User: The target is a DUF4219 domain-containing protein from Amygdaloideae, possibly just one domain of it.

Target sequence: MTDTVVPSLIVHKLLNQNNYEVWSSRVKTYLLAKDLWDIVEATTEPPKREDGEVEYKAWRKSNAEALHFIRISCGEDTFSFIRGTSTAKVAWDILAEKLKPAEASQATGTGMCTFALSI

Starting nanobody, numbered sequentially along the chain: EVQLVESGGGLVQAGESLRLSCAASGSIFGGSLWGWYRQPPGKQREGVAAIRNIIDESYAESVKGRFAISKANAKNTVYLQMNSLRPEDTAVYYCKVRQGGEKYWGQGTQVTVSS

This is the structural model for those sequences.
Amino acid sequence: MTDTVVPSLIVHKLLNQNNYEVWSSRVKTYLLAKDLWDIVEATTEPPKREDGEVEYKAWRKSNAEALHFIRISCGEDTFSFIRGTSTAKVAWDILAEKLKPAEASQATGTGMCTFALSI
Amino acid sequence: EVQLVESGGGLVQAGESLRLSCAASGSIFGGSLWGWYRQPPGKQREGVAAIRNIIDESYAESVKGRFAISKANAKNTVYLQMNSLRPEDTAVYYCKVRQGGEKYWGQGTQVTVSS
């Protein structure tokens, strides 16, 4: 009984309108530690079931883990933005679009029109 | 560009074990998806096992409990440990990596299991 080490309770505030930057930093750190951040950052198309059942299932496990953690980290109002999403990447991108502060991150959201045109 | 080289194949008796290796040359991204496939004589190529990172893995039903896929990140190498081999496991085994919208295949290594 006493030999079970219960992981420290992850104490972080659920995502709301005012805490995106701190929330995203903490969630990203967790996903990095679980080797799941690359699923959220994914630049590659997910494998299709028809192309490889074993590959699809391996990806699906990783995606489900990442998506689950993002979902349970959202407050009720913010969860509604991503309720219908099936990929961690889409869920993350929606939350960033909806909740990043008006002073927008220089890395990804700054000047969306300008950034999109430069691509 | 990624090139994959499989090794470790050979002739073994039923019930024995083999360990296949697949080493990649070139740049492998984090989150790349590695797989082992096999083509039995006269049959279509079929999936055997896949792994993303070191913790998310999947197996074909016919090999669950006998085969184990693992990855050595520092070596850009994935392994397939094949235990309790059966004659029906006889095939050419191929390594595959999926990353950056690209799919890379190795040339294959022959595994023959005699009864």
């Amino acid at each position: 009984m006493t030999d079970t080490v219960v992981p420290s309770l992850i104490v972080h505030k659920l995502l709301n309108q005012n805490n995106y930057e701190v929330w995203s930093s903490r969630v990203k750190t967790y996903l990095l530690a679980k080797d799941l951040w690359d699923i959220v950052e994914a630049t590659t198309e997910p494998p299709k079931r028809e192309d490889g059942e074993v590959e699809y299932k391996a990806w699906r496990k990783s995606n489900a883990e990442a998506l689950h953690f993002i979902r349970i980290s959202c407050g009720e109002d913010t969860f509604s933005f991503i309720r219908g999403t099936s990929t961690a990447k889409v869920a993350w991108d929606i939350l960033a679009e909806k909740l990043k502060p008006a002073e927008a991150s220089q890395a990804t959201g700054t000047g969306m029109c300008t950034f999109a045109l430069s691509i | 560009e990624v090139q994959l080289v499989e090794s470790g194949g050979g002739l073994v008796q039923a019930g024995e074990s083999l360990r296949l290796s697949c080493a990649a040359s070139g740049s492998i991204f984090g989150g790349s998806l590695w797989g082992w496939y096999r083509q039995p004589p006269g049959k279509q190529r079929e999936g055997v096992a896949a792994i993303r990172n070191i913790i998310d893995e999947s197996y074909a039903e016919s090999v669950k409990g006998r085969f184990a896929i693992s990855k050595a990140n520092a070596k850009n190498t994935v392994y397939l440990q094949m235990n309790s081999l059966r004659p029906e496991d006889t095939a050419v085994y191929y390594c595959k990596v999926r990353q950056g919208g690209e799919k890379y295949w190795g040339q294959g290594t022959q595994v023959t299991v005699s009864s």

Advisor: Every structure and binding effect discussed here is a computational prediction, not a measurement.

User: Does the first step, K103L, cost us any predicted binding?

Advisor: Yes, it is predicted to bind less well. The binder's Lys103, in CDR3, forms a salt bridge with the target's Asp51, which leucine cannot do. The variant has no reliable pose, though, so the cause is uncertain.

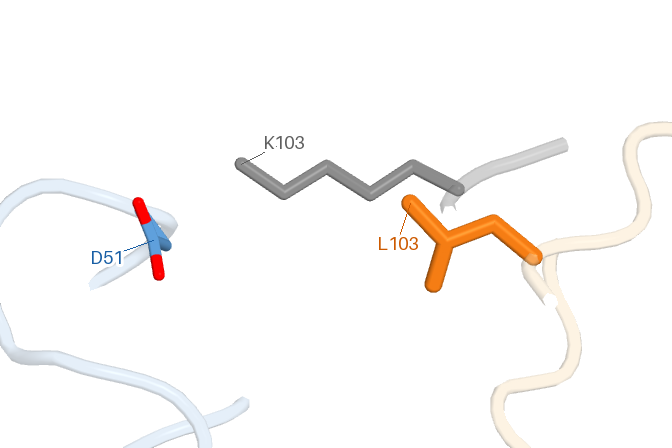
K103L beside the target's Asp51, with the old side chain gray, the new one orange and target residues blue. Throughout, dashed lines are the polar contacts of just the one model drawn; only those that persist from model to model count as bonds in the text.

User: Characterise the modelled outcome of G31R.

Advisor: Predicted binding is impaired. The binder's Gly31, in CDR1, only grazes the target's Asp38. Arginine might seem a natural partner for that acid, but no trustworthy complex emerges. Perhaps the loop needs glycine's small size or flexibility.

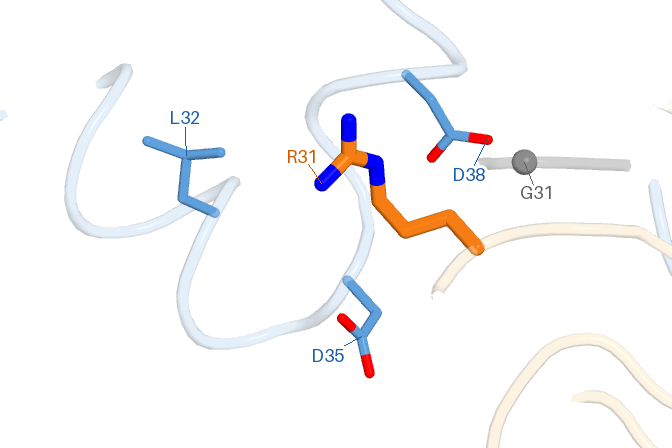
G31R near the target's Leu32, Asp35 and Asp38.

User: Is R52Y+G100I better, worse or the same as the running best?

Advisor: Worse, by prediction, and without a dependable pose. The binder's Arg52, in CDR2, forms a salt bridge with the target's Asp38, hydrogen-bonds to its Asp35 backbone and Ser62, and rests against its Ile39. The binder's Gly100, in CDR3, just brushes the target's Thr44. Losing arginine's network is the likelier cause, but the edits are not separated.

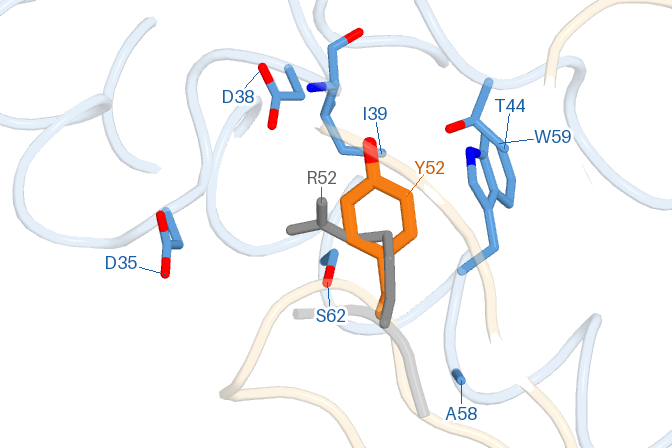
R52Y among the target's Asp35, Asp38, Ile39 and Ser62.

User: Should I expect G31H+K103D to boost binding?

Advisor: No, expect a decline. Histidine adds bulk at the binder's Gly31, while aspartate replaces the salt-bridging Lys103 with a charge that could repel the target's Asp51. The model cannot place this variant with confidence, and either edit could be responsible.

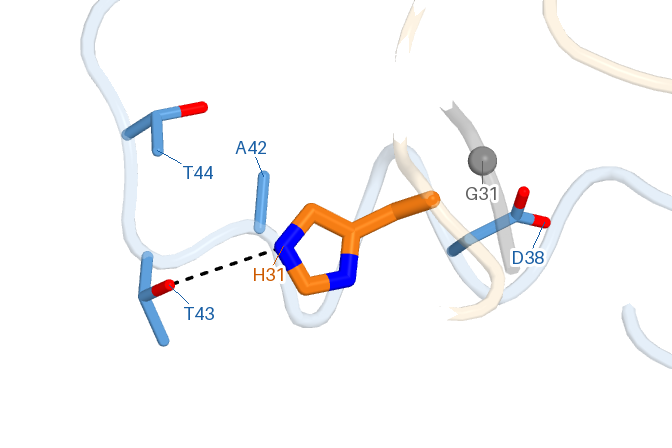
G31H near the target's Asp38, Thr43 and Thr44.

User: I'm tempted to drop S58A+G100L. Would I miss a better predicted binder?

Advisor: No, it is predicted to bind about the same. In CDR2, Ala58 keeps serine's contacts with the target's Val54 and Lys57 but loses the one with the target's Ala58. The binder's Leu100 only skims the target's Thr43 and Thr44, so its greasy side chain finds little to cover. The binder's Asn53 also leaves the target's Asp35. The starting design remains the running best.

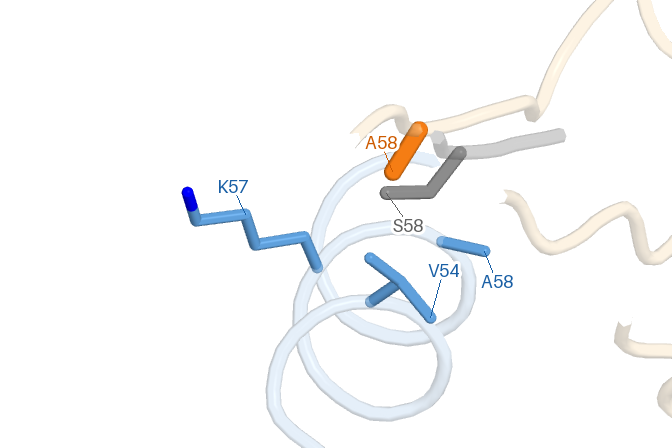
S58A beside the target's Val54, Lys57 and Ala58.

User: Does R98Y+K103H cost anything in modelled binding?

Advisor: No, it brings a large predicted gain and becomes the running best. In CDR3, Arg98 hydrogen-bonds to the backbone of the target's Glu45 and Pro46 and touches its Pro47. Tyr98 keeps the Glu45 bond and lies against both prolines, whose rings suit an aromatic face. His103 gives up the salt bridge and barely reaches the target's Asp51, so that bridge is dispensable here.

Elsewhere, the binder's Tyr37 gains contact with the target's Val54, and the binder's Ser58 trades packing on that valine for a hydrogen bond to its backbone. The tyrosine at 98 is a tempting explanation, but credit belongs to the pair.

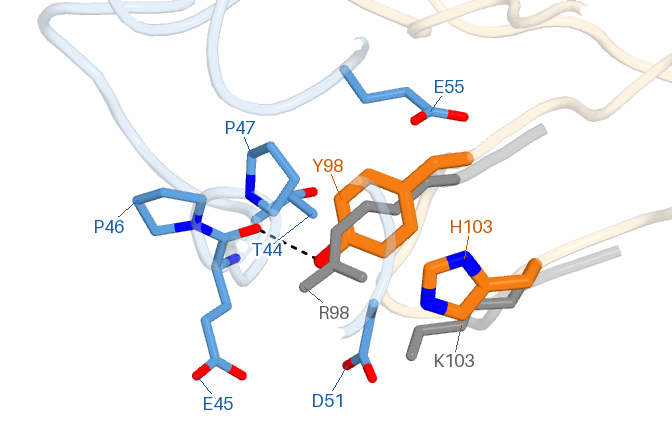
R98Y+K103H with the target's Glu45, Pro46, Pro47 and Asp51.

User: How would you characterise the prediction for L33E+S58L?

Advisor: Modelled binding is severely impaired, with no credible pose. The binder's Leu33, in CDR1, sits against the target's Pro47 and Glu55, so glutamate would put a charge beside a nonpolar ring and another acid. Leucine at binder position 58 removes a hydroxyl and may crowd the target's helix. Either could do the damage.

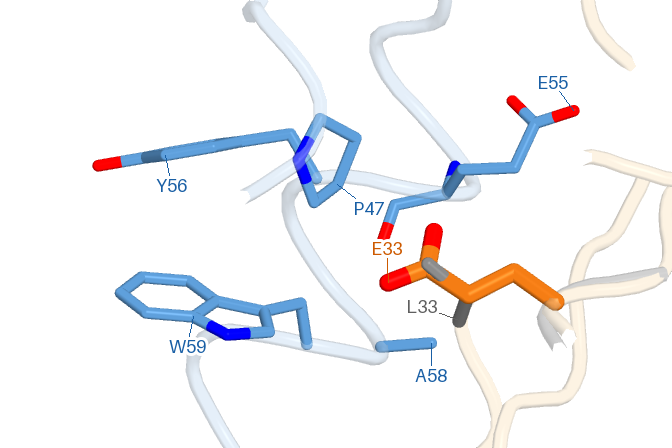
L33E laid onto the earlier design's pose, near the target's Pro47, Glu55 and Trp59.

User: Is I55T+D56A better, worse or the same?

Advisor: Better in the predictions, and both CDR2 edits carry forward. The binder's Ile55 touches the target's Asp35, whereas Thr55 has no steady partner in this model. The binder's Asp56 contacts the target's Lys61 and hydrogen-bonds to its Ser62, but lies close to its Glu65. Ala56 makes only faint contacts. Relief of that acid-to-acid repulsion may outweigh the lost bond, though neither edit is tested alone.

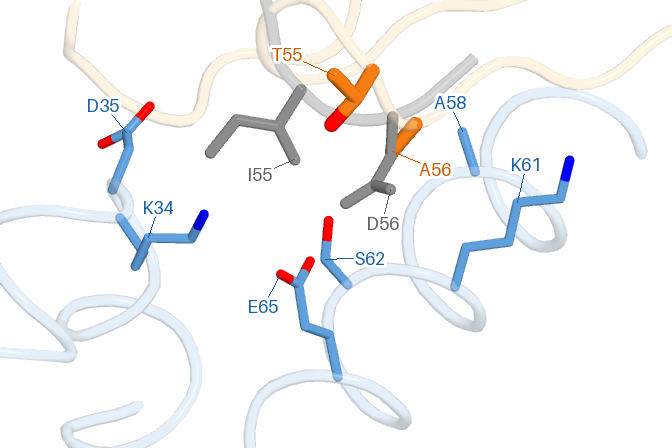
I55T+D56A near the target's Asp35, Lys61, Ser62 and Glu65.

User: Should I expect a boost from L33I?

Advisor: Yes, a boost is predicted, and Ile33 joins the running best. There, the binder's Leu33 contacts the target's Pro47, Glu55 and Trp59; isoleucine keeps the first two in this model. The contacts do not explain the gain, although a stiffer side chain, branched near the backbone, may fit this spot better.

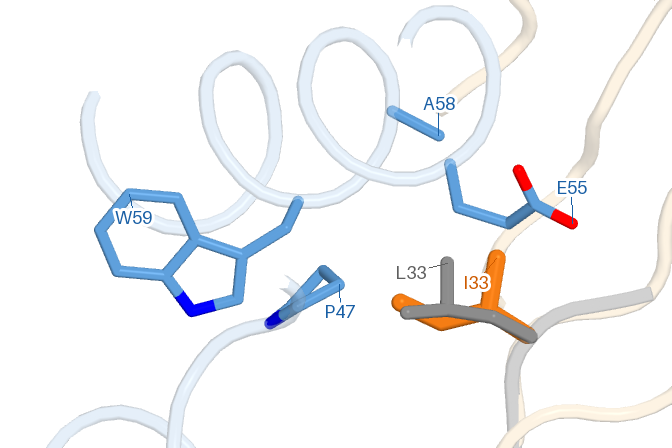
L33I among the target's Pro47, Glu55, Ala58 and Trp59.

User: Would skipping N53G+Y98W mean missing a predicted improvement?

Advisor: No, modelled binding is about level, so neither edit is kept. Glycine at binder position 53, in CDR2, loosens the contact with the target's Asp35. The binder's Trp98 still covers the target's Pro46 and Pro47 but loses tyrosine's Glu45 backbone bond and a Thr44 contact. The binder's His103 settles against the target's Asp51. A ring over the prolines may matter more than the hydrogen bond.

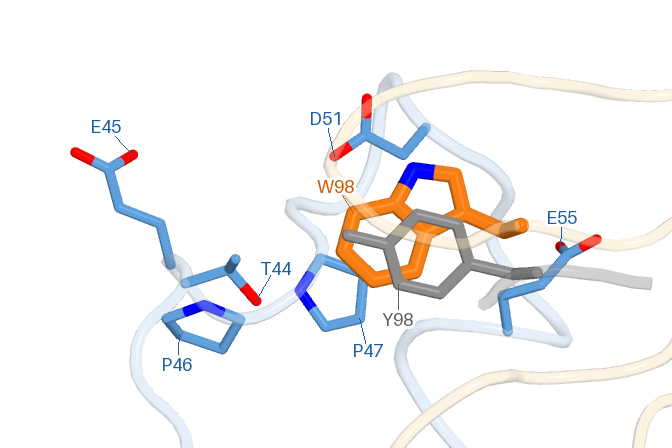
Y98W beside the target's Thr44, Glu45, Pro46 and Pro47.

User: Does K96R carry a predicted cost?

Advisor: No, predicted binding holds, and the running best keeps lysine. Both side chains at this CDR3 position form a salt bridge with the target's Glu55 and hydrogen-bond to its Asp51 backbone. Arginine loses some packing against that glutamate, but the shared positive charge appears to do the job.

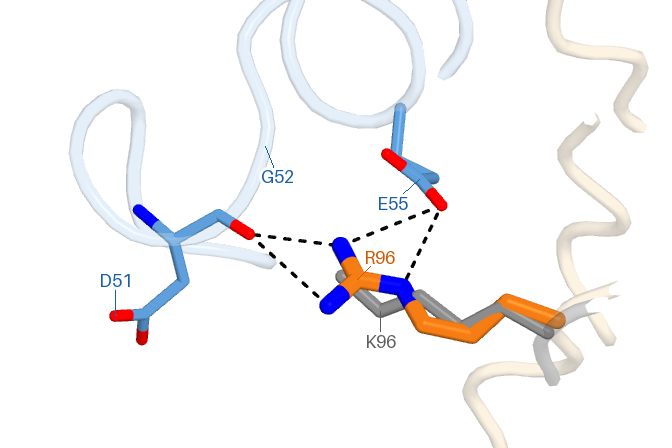
K96R with the target's Asp51, Gly52 and Glu55.

User: Characterise the computed outcome of E57I.

Advisor: Predicted binding improves, and the edit is carried forward. The binder's residue 57, in CDR2, hydrogen-bonds to the target's Lys61 through its own backbone both before and after, so no new contact accounts for this. Shedding a negative charge against an acid-rich surface may help, or isoleucine may steady the extended backbone.

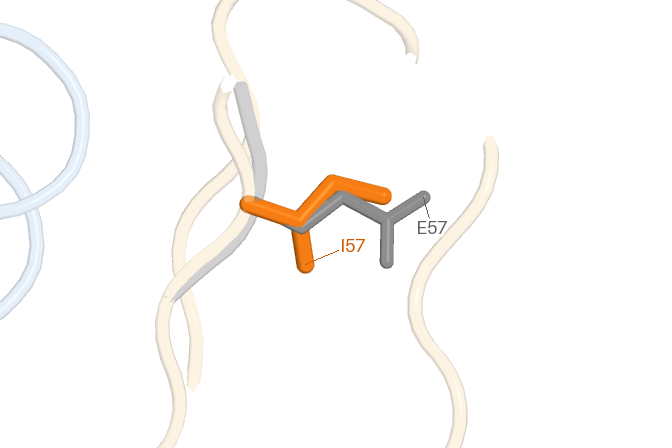
E57I, with no target residue close enough to be drawn.

User: Can you tell me how N53T+G100D compares with the running best?

Advisor: It is predicted to be about the same and is not adopted. Like asparagine, the binder's Thr53 only brushes the target's Lys34, Asp35 and Ser62. The binder's Asp100 stays as marginal to the target's Thr44 as glycine is. Both positions seem to lie on the rim, where these side chains have little to grip.

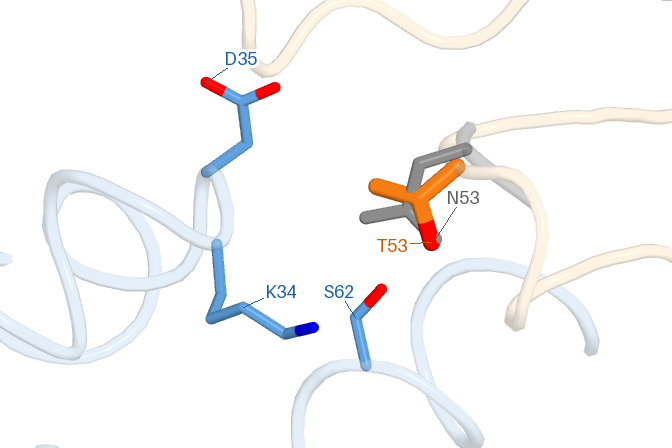
N53T near the target's Lys34, Asp35 and Ser62.

User: Is G30H+A50I likely to boost binding?

Advisor: No, expect a steep decline. In CDR2, the binder's Ala50 fits against the target's Val54 and Glu55, while Ile50 reaches only the valine. In CDR1, His30 lightly touches the target's Asp35 and Asp38, where glycine grazes only the former.

The binder's Ile33 loses the target's Pro47 and Trp59, and its Tyr37 loses the target's Val54. New contacts from the binder's Arg52, Thr55 and Asn73 evidently do not compensate. Bulk at position 50 may wedge the core apart, but His30 cannot be cleared.

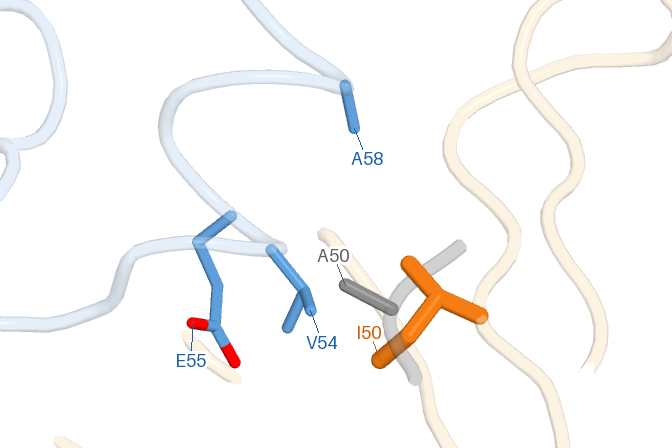
A50I against the target's Val54, Glu55 and Ala58.

User: If I drop S32P from the panel, do I lose a better predicted binder?

Advisor: No, the prediction is about the same, so serine stays. Neither residue at this CDR1 position makes lasting contact with the target, and the loop seems to tolerate proline's rigidity. The binder's Tyr98 picks up the target's Thr44 without evident benefit.

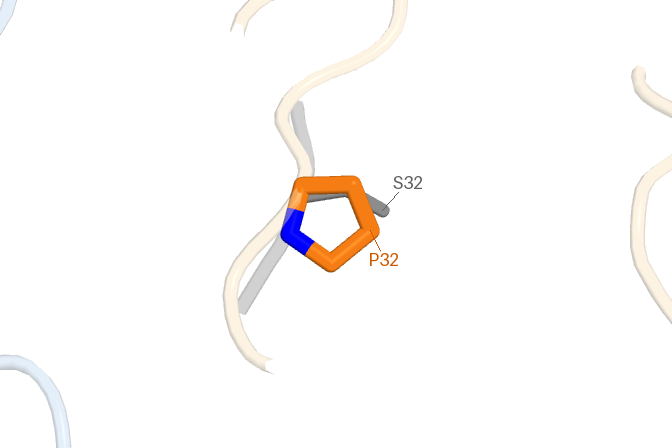
S32P, with no target residue near enough to be shown.

User: Does I54S+H103N cost us any modelled binding?

Advisor: No, it holds in the model, and the running best is unchanged. The binder's position 54, in CDR2, has no steady partner as isoleucine or serine. Asn103 loses histidine's faint touch on the target's Asp51, and the binder's Tyr98 again gains the target's Thr44. Neither edited side chain appears to carry much of the interface.

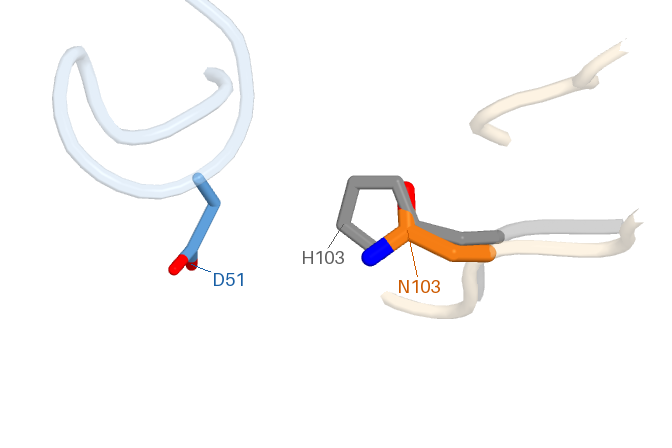
H103N near the target's Asp51.

User: Characterise the predicted outcome of I33M+G100V.

Advisor: Predicted binding is heavily impaired. The binder's Met33 touches the target's Pro47, Glu55 and Trp59, as Ile33 does in the current model. Val100 still only grazes the target's Thr44, and His103 gains contact with the target's Asp51. These contacts leave the drop unexplained. Flexible methionine may fit less snugly, or valine may strain CDR3.

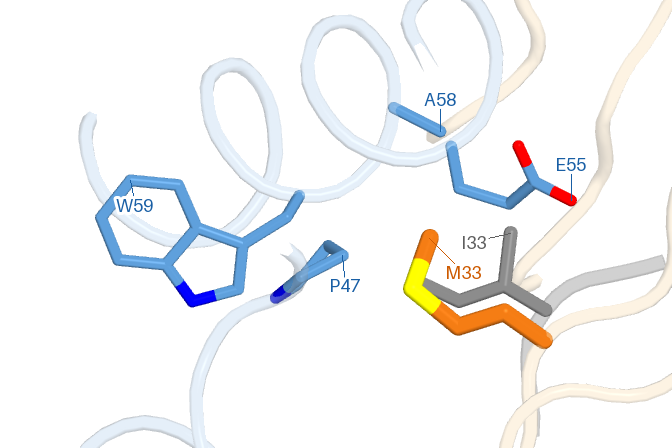
I33M among the target's Pro47, Glu55, Ala58 and Trp59.

User: Which design is best overall, and what does this target want?

Advisor: The best carries L33I+I55T+D56A+E57I+R98Y+K103H. It is predicted to bind far better than the start, with a confidently modelled interface.

Final sequence: EVQLVESGGGLVQAGESLRLSCAASGSIFGGSIWGWYRQPPGKQREGVAAIRNITAISYAESVKGRFAISKANAKNTVYLQMNSLRPEDTAVYYCKVYQGGEHYWGQGTQVTVSS

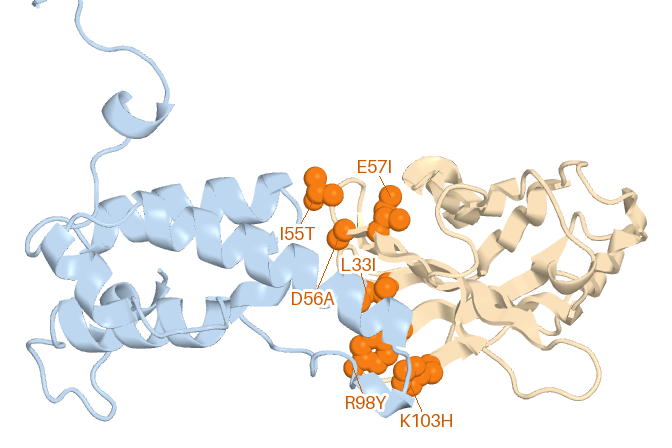
The final complex, with the target pale blue, the binder pale orange and side chains that differ from the start as orange spheres.

The predictions favor a nonpolar core on the binder: isoleucine at 33 against the target's Pro47, Glu55 and Trp59, an aromatic ring at 98 over the target's Pro46 and Pro47, and small Ala50 with framework Tyr37 against the target's Val54 and Glu55.

Around that core, they favor positive charges that meet the target's acids, with Arg52 facing Asp38 and lysine or arginine at 96 facing Glu55. They also favor uncharged binder residues at 55 to 58. In the final model, the binder's Thr55 hydrogen-bonds to the target's Glu65, its Ile57 backbone to the target's Lys61, and its Ser58 to the target's Val54 backbone.

Binder positions 32, 53 and 54 tolerate the changes tried, and 103 needs no salt bridge alongside Tyr98. The predictions argue against enlarging the binder's Gly31 and, less certainly because those edits come in pairs, against replacing Arg52, adding bulk at 50 or 58, methionine at 33, and acids at 33, 56 or 103.